Mutating a nanobody against a plasmid maintenance system killer protein

Our target is a plasmid maintenance system killer protein from the Terrabacteria group, possibly just one domain of it.

Target: MAFERQAYKRLDILEAAPNKEALMQLPSNRFEALSGDRKGQYSIRINNKWRICFNWPDDSPTPFNIEIVDYH

Starting nanobody, numbered sequentially along the chain: QVQLVESGGGVVQAGGSLRLSCAASGSNVRLLTMAWYRQAPGNVRRLVAAINRSGSSTNYEDSVRGRFTISRDNAENTVSLQMNSLKPEDTAIYYCNVRFFNRITLKVTDSWGQGTQVTVSS

Here is the predicted structure of the unmutated complex.
Amino acid sequence: MAFERQAYKRLDILEAAPNKEALMQLPSNRFEALSGDRKGQYSIRINNKWRICFNWPDDSPTPFNIEIVDYH
Amino acid sequence: QVQLVESGGGVVQAGGSLRLSCAASGSNVRLLTMAWYRQAPGNVRRLVAAINRSGSSTNYEDSVRGRFTISRDNAENTVSLQMNSLKPEDTAIYYCNVRFFNRITLKVTDSWGQGTQVTVSS
Repeated sequence: MAFERQAYKRLDILEAAPNKEALMQLPSNRFEALSGDRKGQYSIRINNKWRICFNWPDDSPTPFNIEIVDYH
Repeated sequence: QVQLVESGGGVVQAGGSLRLSCAASGSNVRLLTMAWYRQAPGNVRRLVAAINRSGSSTNYEDSVRGRFTISRDNAENTVSLQMNSLKPEDTAIYYCNVRFFNRITLKVTDSWGQGTQVTVSS
């Protein structure tokens, strides 16, 4: 269950953020703009293996297309 | 899946108040953001208010800020929308929305209520 607890902790941080800039201000998020197949998306870190990916365009009040991915 | 039961809609005079409530039930899942959307005839569904799991972050459409208050009760898995100083422009179908994390697909999934009509007469 360690993965699940870590995932929910980071999801709580994403939910509380008023905008993507707030996510950038927390160093533990390791905020990234993604490239390649996920260009236009962003991610924040759960641990060395997993990240939360999402869309958050400037006209959206909340992030969407939120999923946890294996980041290699 | 999460099932949603909405209540509190109806017909009210301009300047009046209504309180919408939405109870989430189903599998033992941890709910994330809960929200209210509305759709007026001929328009797209738009966010009215959202509240995160802890209740520490709320977001409101500009036209309702100061008049509507979103709140949630995590023990009952309910979200409520207190609507004060209602205007005819608030007439719409109001939809409850909840997000939850699907442990199998690794995606955050939305569930929607059937909608409840709010009609504000002048």

Every structure here is computed, and every binding outcome is inferred from those structures, with nothing measured.

The starting nanobody is our first template, and we begin with S56Q in CDR2 and F101A in CDR3. S56 has no steady contact, while F101 packs against the target's Y8, L11 and I68. Predicted affinity decreases. Q56 also lacks a steady contact, and A101 only grazes Y8 and L11. The missing ring is the likely cause, though this pair cannot establish that.

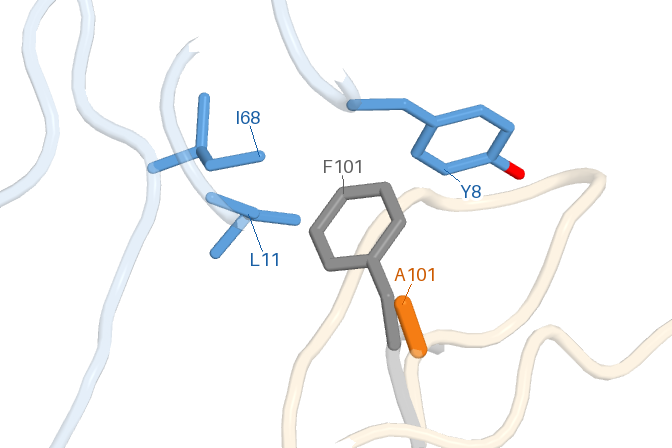
F101A beside target Y8, L11 and I68, with the old side chain gray, the new one orange and target residues blue. The close-ups each come from a single predicted structure, whose polar contacts are dashed; some don't hold up in repeat predictions, and the text doesn't count them.

Next come N59Y in CDR2 and V108I in CDR3. N59 brushes the target's P61, and V108 packs against its I66, sharing a backbone hydrogen bond. Predicted affinity is essentially unchanged, so the template stays. Y59 rests on P61 and I108 reaches L11, I66 and I68, but the backbone bonds at binder positions 106 and 108 disappear, perhaps cancelling the gain.

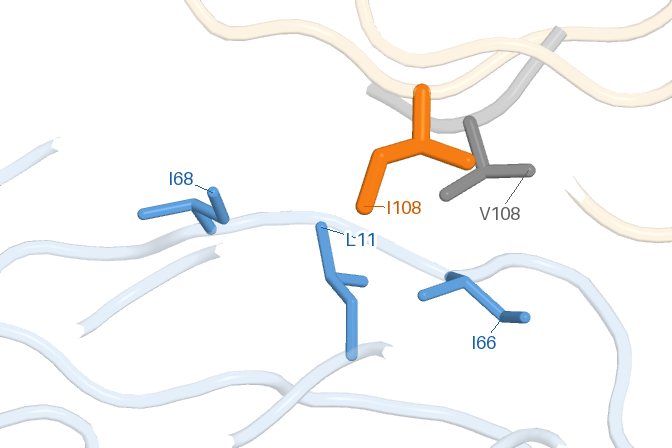
V108I with target L11, I66 and I68.

Now take L32I in CDR1 with R99Y in CDR3. L32 touches the target's Y8 and E15, and R99 hydrogen-bonds to the backbone of its P63. This candidate is predicted to bind more weakly. I32 keeps only E15 and Y99 finds no steady partner, so either loss could be responsible.

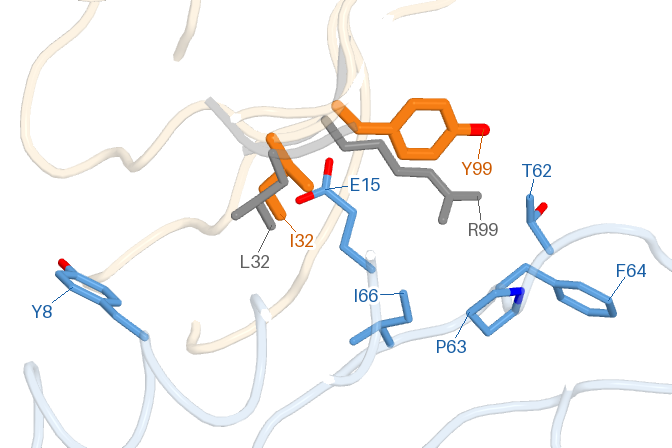
R99Y and L32I with target Y8, E15, P63 and nearby residues.

L106M alters a CDR3 leucine that lies against the target's W50 and makes a backbone hydrogen bond with I68. Predicted affinity increases, and this becomes the template. Methionine keeps both interactions and adds packing with F3 and I68. Its long, flexible side chain probably fits this hydrophobic patch more fully.

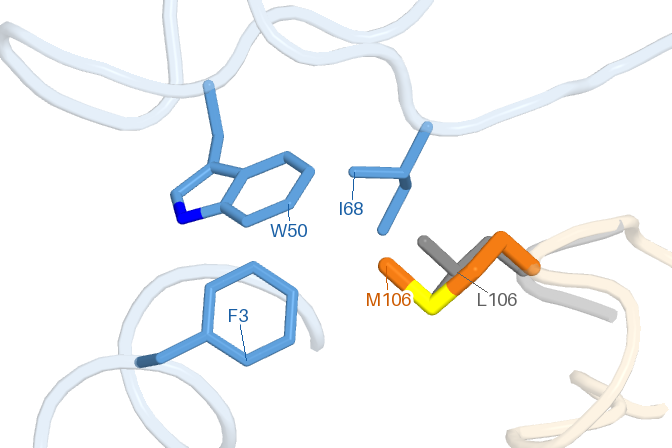
L106M with target F3, W50 and I68.

We then try L32I alone, in a template where L32 touches the target's Y8. The candidate is predicted to bind about as tightly, and we keep leucine. Isoleucine leans on E15 instead. The position seems to accept either shape, which makes R99Y the likelier culprit in the earlier pair.

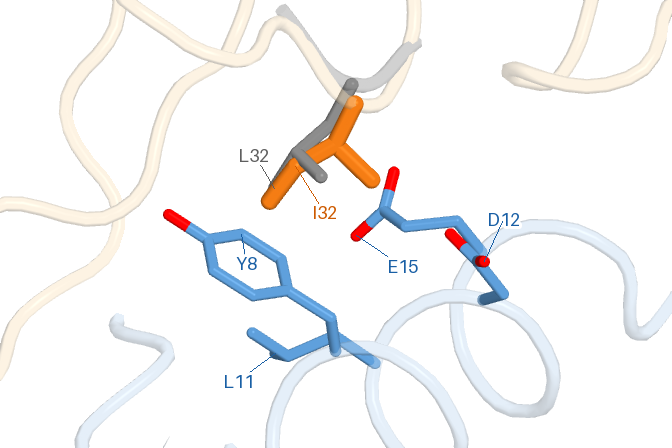
L32I with target Y8, L11, D12 and E15.

V108L enlarges the valine that packs against and hydrogen-bonds to the target's I66. The result is a decrease in predicted affinity. Leucine retains that bond and also reaches L11, but the binder's L47 and S57 lose their contacts with target P61 and A16. Extra bulk here may gain local packing at a cost elsewhere.

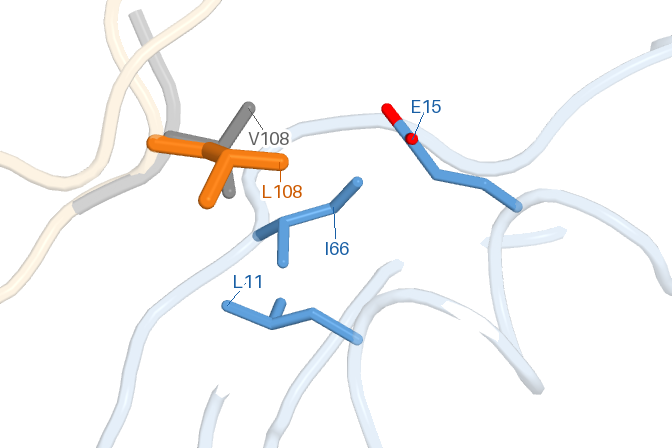
V108L with target L11, E15 and I66.

The next candidate combines R30L in CDR1 with M106V. R30 lies against the target's Y8 and forms a salt bridge with D12, while M106 covers F3, W50 and I68. Predicted affinity decreases sharply. The complex cannot be modelled with confidence, so we have no reliable contacts to interpret and cannot divide the blame.

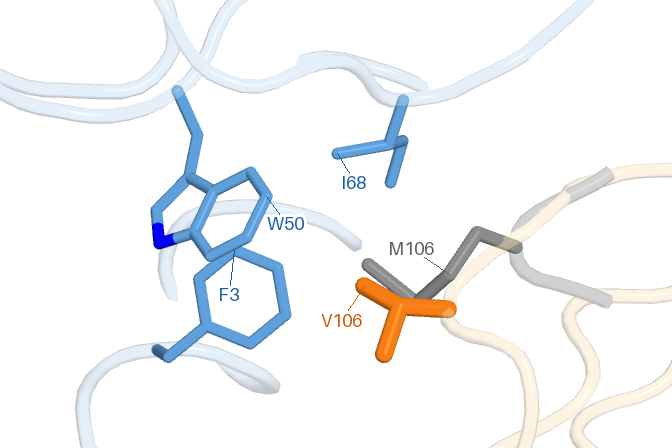
M106V with target F3, W50 and I68.

M106I changes only that methionine, with its grip on the target's F3, W50 and I68. This version is predicted to bind more weakly. Isoleucine still touches F3 and I68, but loses W50 and the backbone hydrogen bond. A side chain that branches so near the backbone may sit awkwardly here.

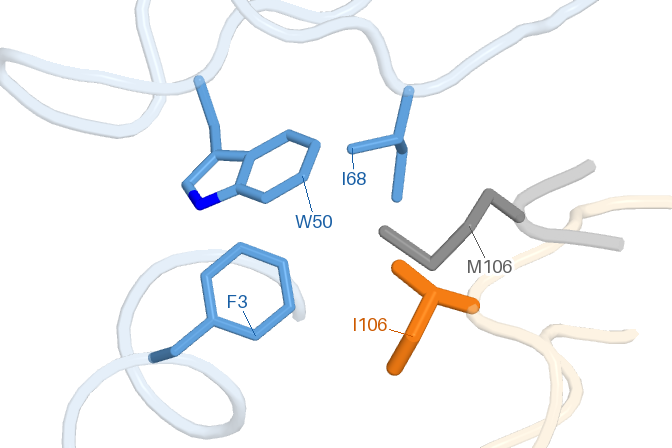
M106I with target F3, W50 and I68.

F101A now returns on its own, removing the ring that meets the target's Y8, L11 and I68. We see a large decrease in predicted affinity. Alanine makes only glancing contact with Y8, and the binder's M106 leaves W50. The ring appears to fill a central hydrophobic space and support the surrounding contacts.

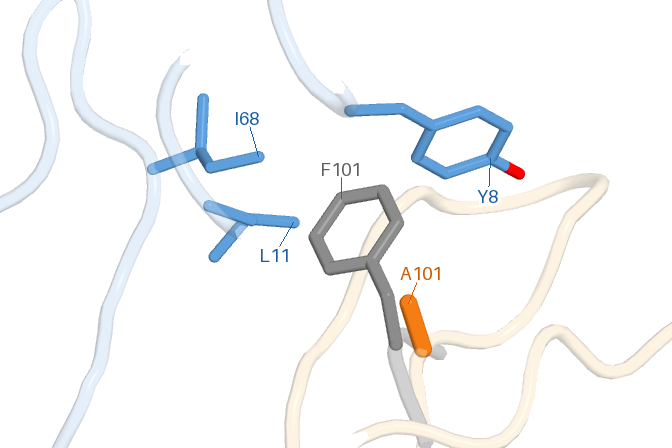
F101A with target Y8, L11 and I68.

L32A trims the leucine resting on the target's Y8. The nanobody is predicted to bind much more weakly. Alanine has no steady contact, the pose shifts, and the binder's R30 also loses Y8. Since isoleucine is tolerated, this position probably needs hydrophobic bulk to keep the nanobody seated.

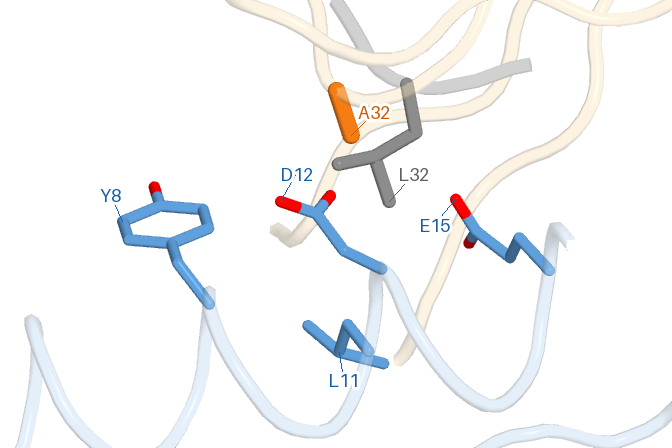
L32A with target Y8, L11, D12 and E15.

With R30Y, we replace the arginine that packs against the target's Y8 and pairs with the charge of D12. Predicted affinity increases, giving us a new template. Tyrosine packs against both residues and hydrogen-bonds to D12, while the binder's L32 trades Y8 for E15. A ring with a polar tip seems to suit these aromatic and acidic neighbours, even without a salt bridge.

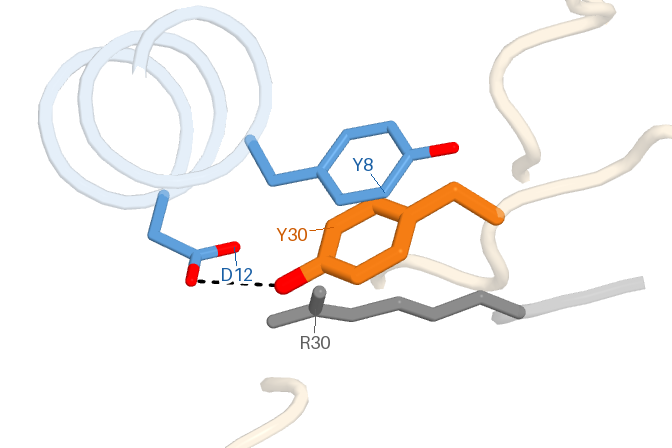
R30Y with target Y8 and D12.

Y30W puts a larger ring in place of that tyrosine, the partner of target Y8 and D12. Here predicted affinity decreases. Tryptophan spreads over F3, E4, A7, Y8 and L11 but abandons D12. The binder's F101 also loses Y8, and M106 loses F3. Its broader contact apparently comes at its neighbours' expense.

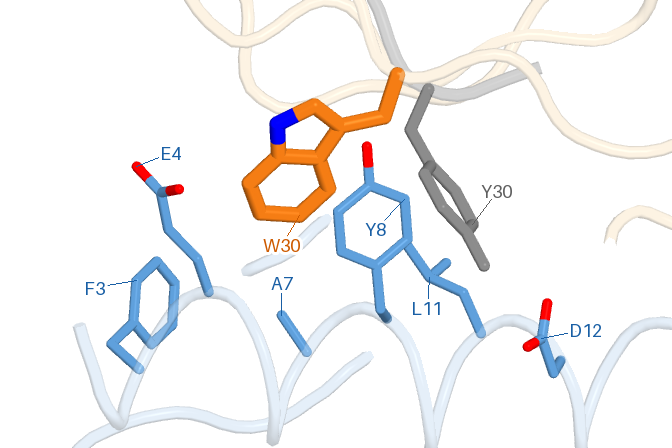
Y30W with target F3, E4, A7, Y8, L11 and D12.

F101H offers a different ring to the target's Y8, L11 and I68, which phenylalanine packs against. This candidate is predicted to bind far more weakly. Histidine touches the same residues, so the contacts alone do not explain the result. Burying its polar nitrogens in a hydrophobic site may be costly.

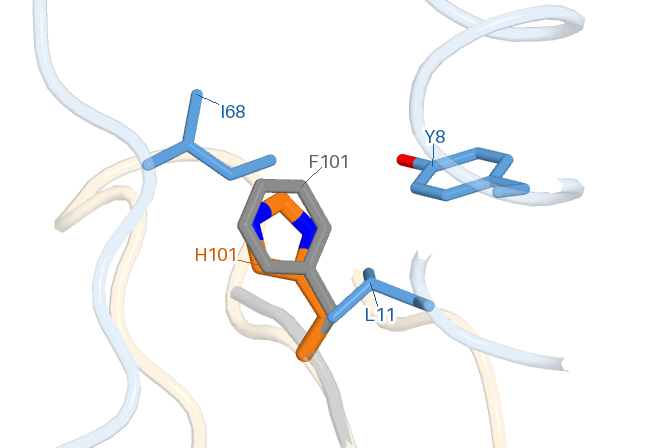
F101H with target Y8, L11 and I68.

Y30L swaps the tyrosine on the target's Y8 and D12 for an aliphatic side chain. Predicted affinity decreases steeply. Leucine keeps Y8 but cannot hydrogen-bond to D12, and a new salt bridge from the binder's R53 to D12 does not compensate. Both arginine and tyrosine engage D12 from position 30, which suggests that this link matters.

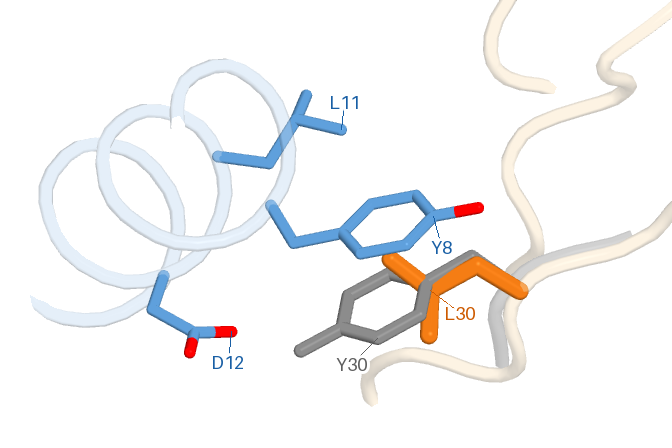
Y30L with target Y8, L11 and D12.

We turn to K107R and T109G, both in CDR3. K107 lies against the target's E67, and T109 has no steady contact. The pair is predicted to bind more tightly and becomes the template. Arginine adds a salt bridge with E67, while glycine has no steady partner. The bridge is a plausible explanation, but glycine could also help by changing the loop's flexibility.

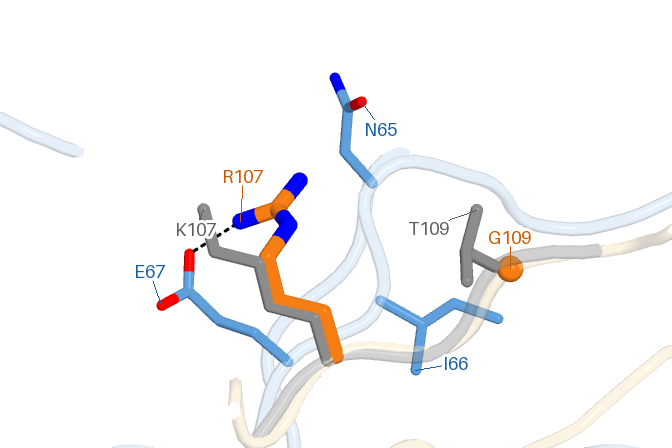
K107R and T109G with target N65, I66 and E67.

Next are R99H and M106N. In this template, R99 forms a salt bridge with the target's E15, and M106 packs against F3 and I68. Their combined effect is a decrease in predicted affinity. Histidine makes a hydrogen bond to E15 in place of the bridge, and asparagine keeps only the backbone bond to I68. The binder's Y30 also loses D12. Lost charge pairing and lost packing could both contribute.

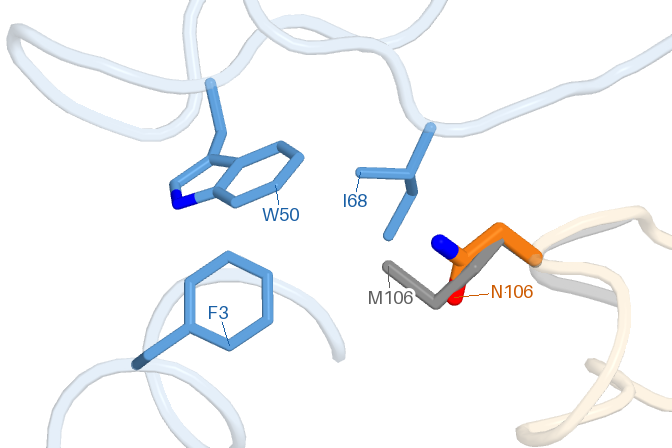
M106N with target F3, W50 and I68.

F101L and R107I replace the ring on the target's Y8, L11 and I68 and the arginine paired with E67. The candidate is predicted to bind more weakly. Leucine touches the same residues as the ring, while isoleucine only skims I66 and E67. The broken salt bridge may be responsible, although leucine may also fill its site less well.

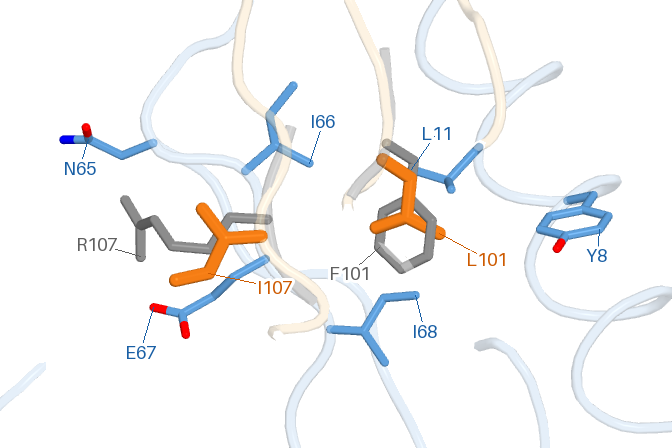
F101L and R107I with target Y8, L11, N65, I66, E67 and I68.

The best design therefore carries R30Y, L106M, K107R and T109G. Its interface is modelled with confidence, and it is predicted to bind much more tightly than the starting nanobody.

Final nanobody: QVQLVESGGGVVQAGGSLRLSCAASGSNVYLLTMAWYRQAPGNVRRLVAAINRSGSSTNYEDSVRGRFTISRDNAENTVSLQMNSLKPEDTAIYYCNVRFFNRITMRVGDSWGQGTQVTVSS

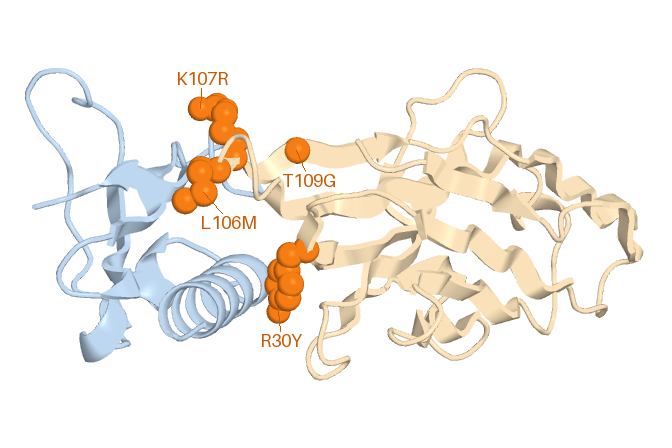
The final complex, with the target pale blue, the binder pale orange and the mutated side chains as orange spheres.

So what does this target want? The predictions favor hydrophobic packing flanked by polar partners for its acidic residues. In CDR3, they favor phenylalanine at 101 against target Y8, L11 and I68, methionine at 106 against F3 and I68, and a compact valine at 108 against I66. Positions 106 and 108 also supply backbone hydrogen bonds. In CDR1, they favor tyrosine at 30 for target Y8 and D12, and leucine or isoleucine at 32, beside the T33 that hydrogen-bonds to E15. Arginines at binder positions 99 and 107 pair with target E15 and E67, though neither position is tested alone.

The predictions argue against alanine at binder positions 32 and 101, histidine at 101, isoleucine at 106, leucine at 108, and side chains at 30 that give up D12. Touching more of the target is not enough when a bulkier residue disturbs the contacts around it.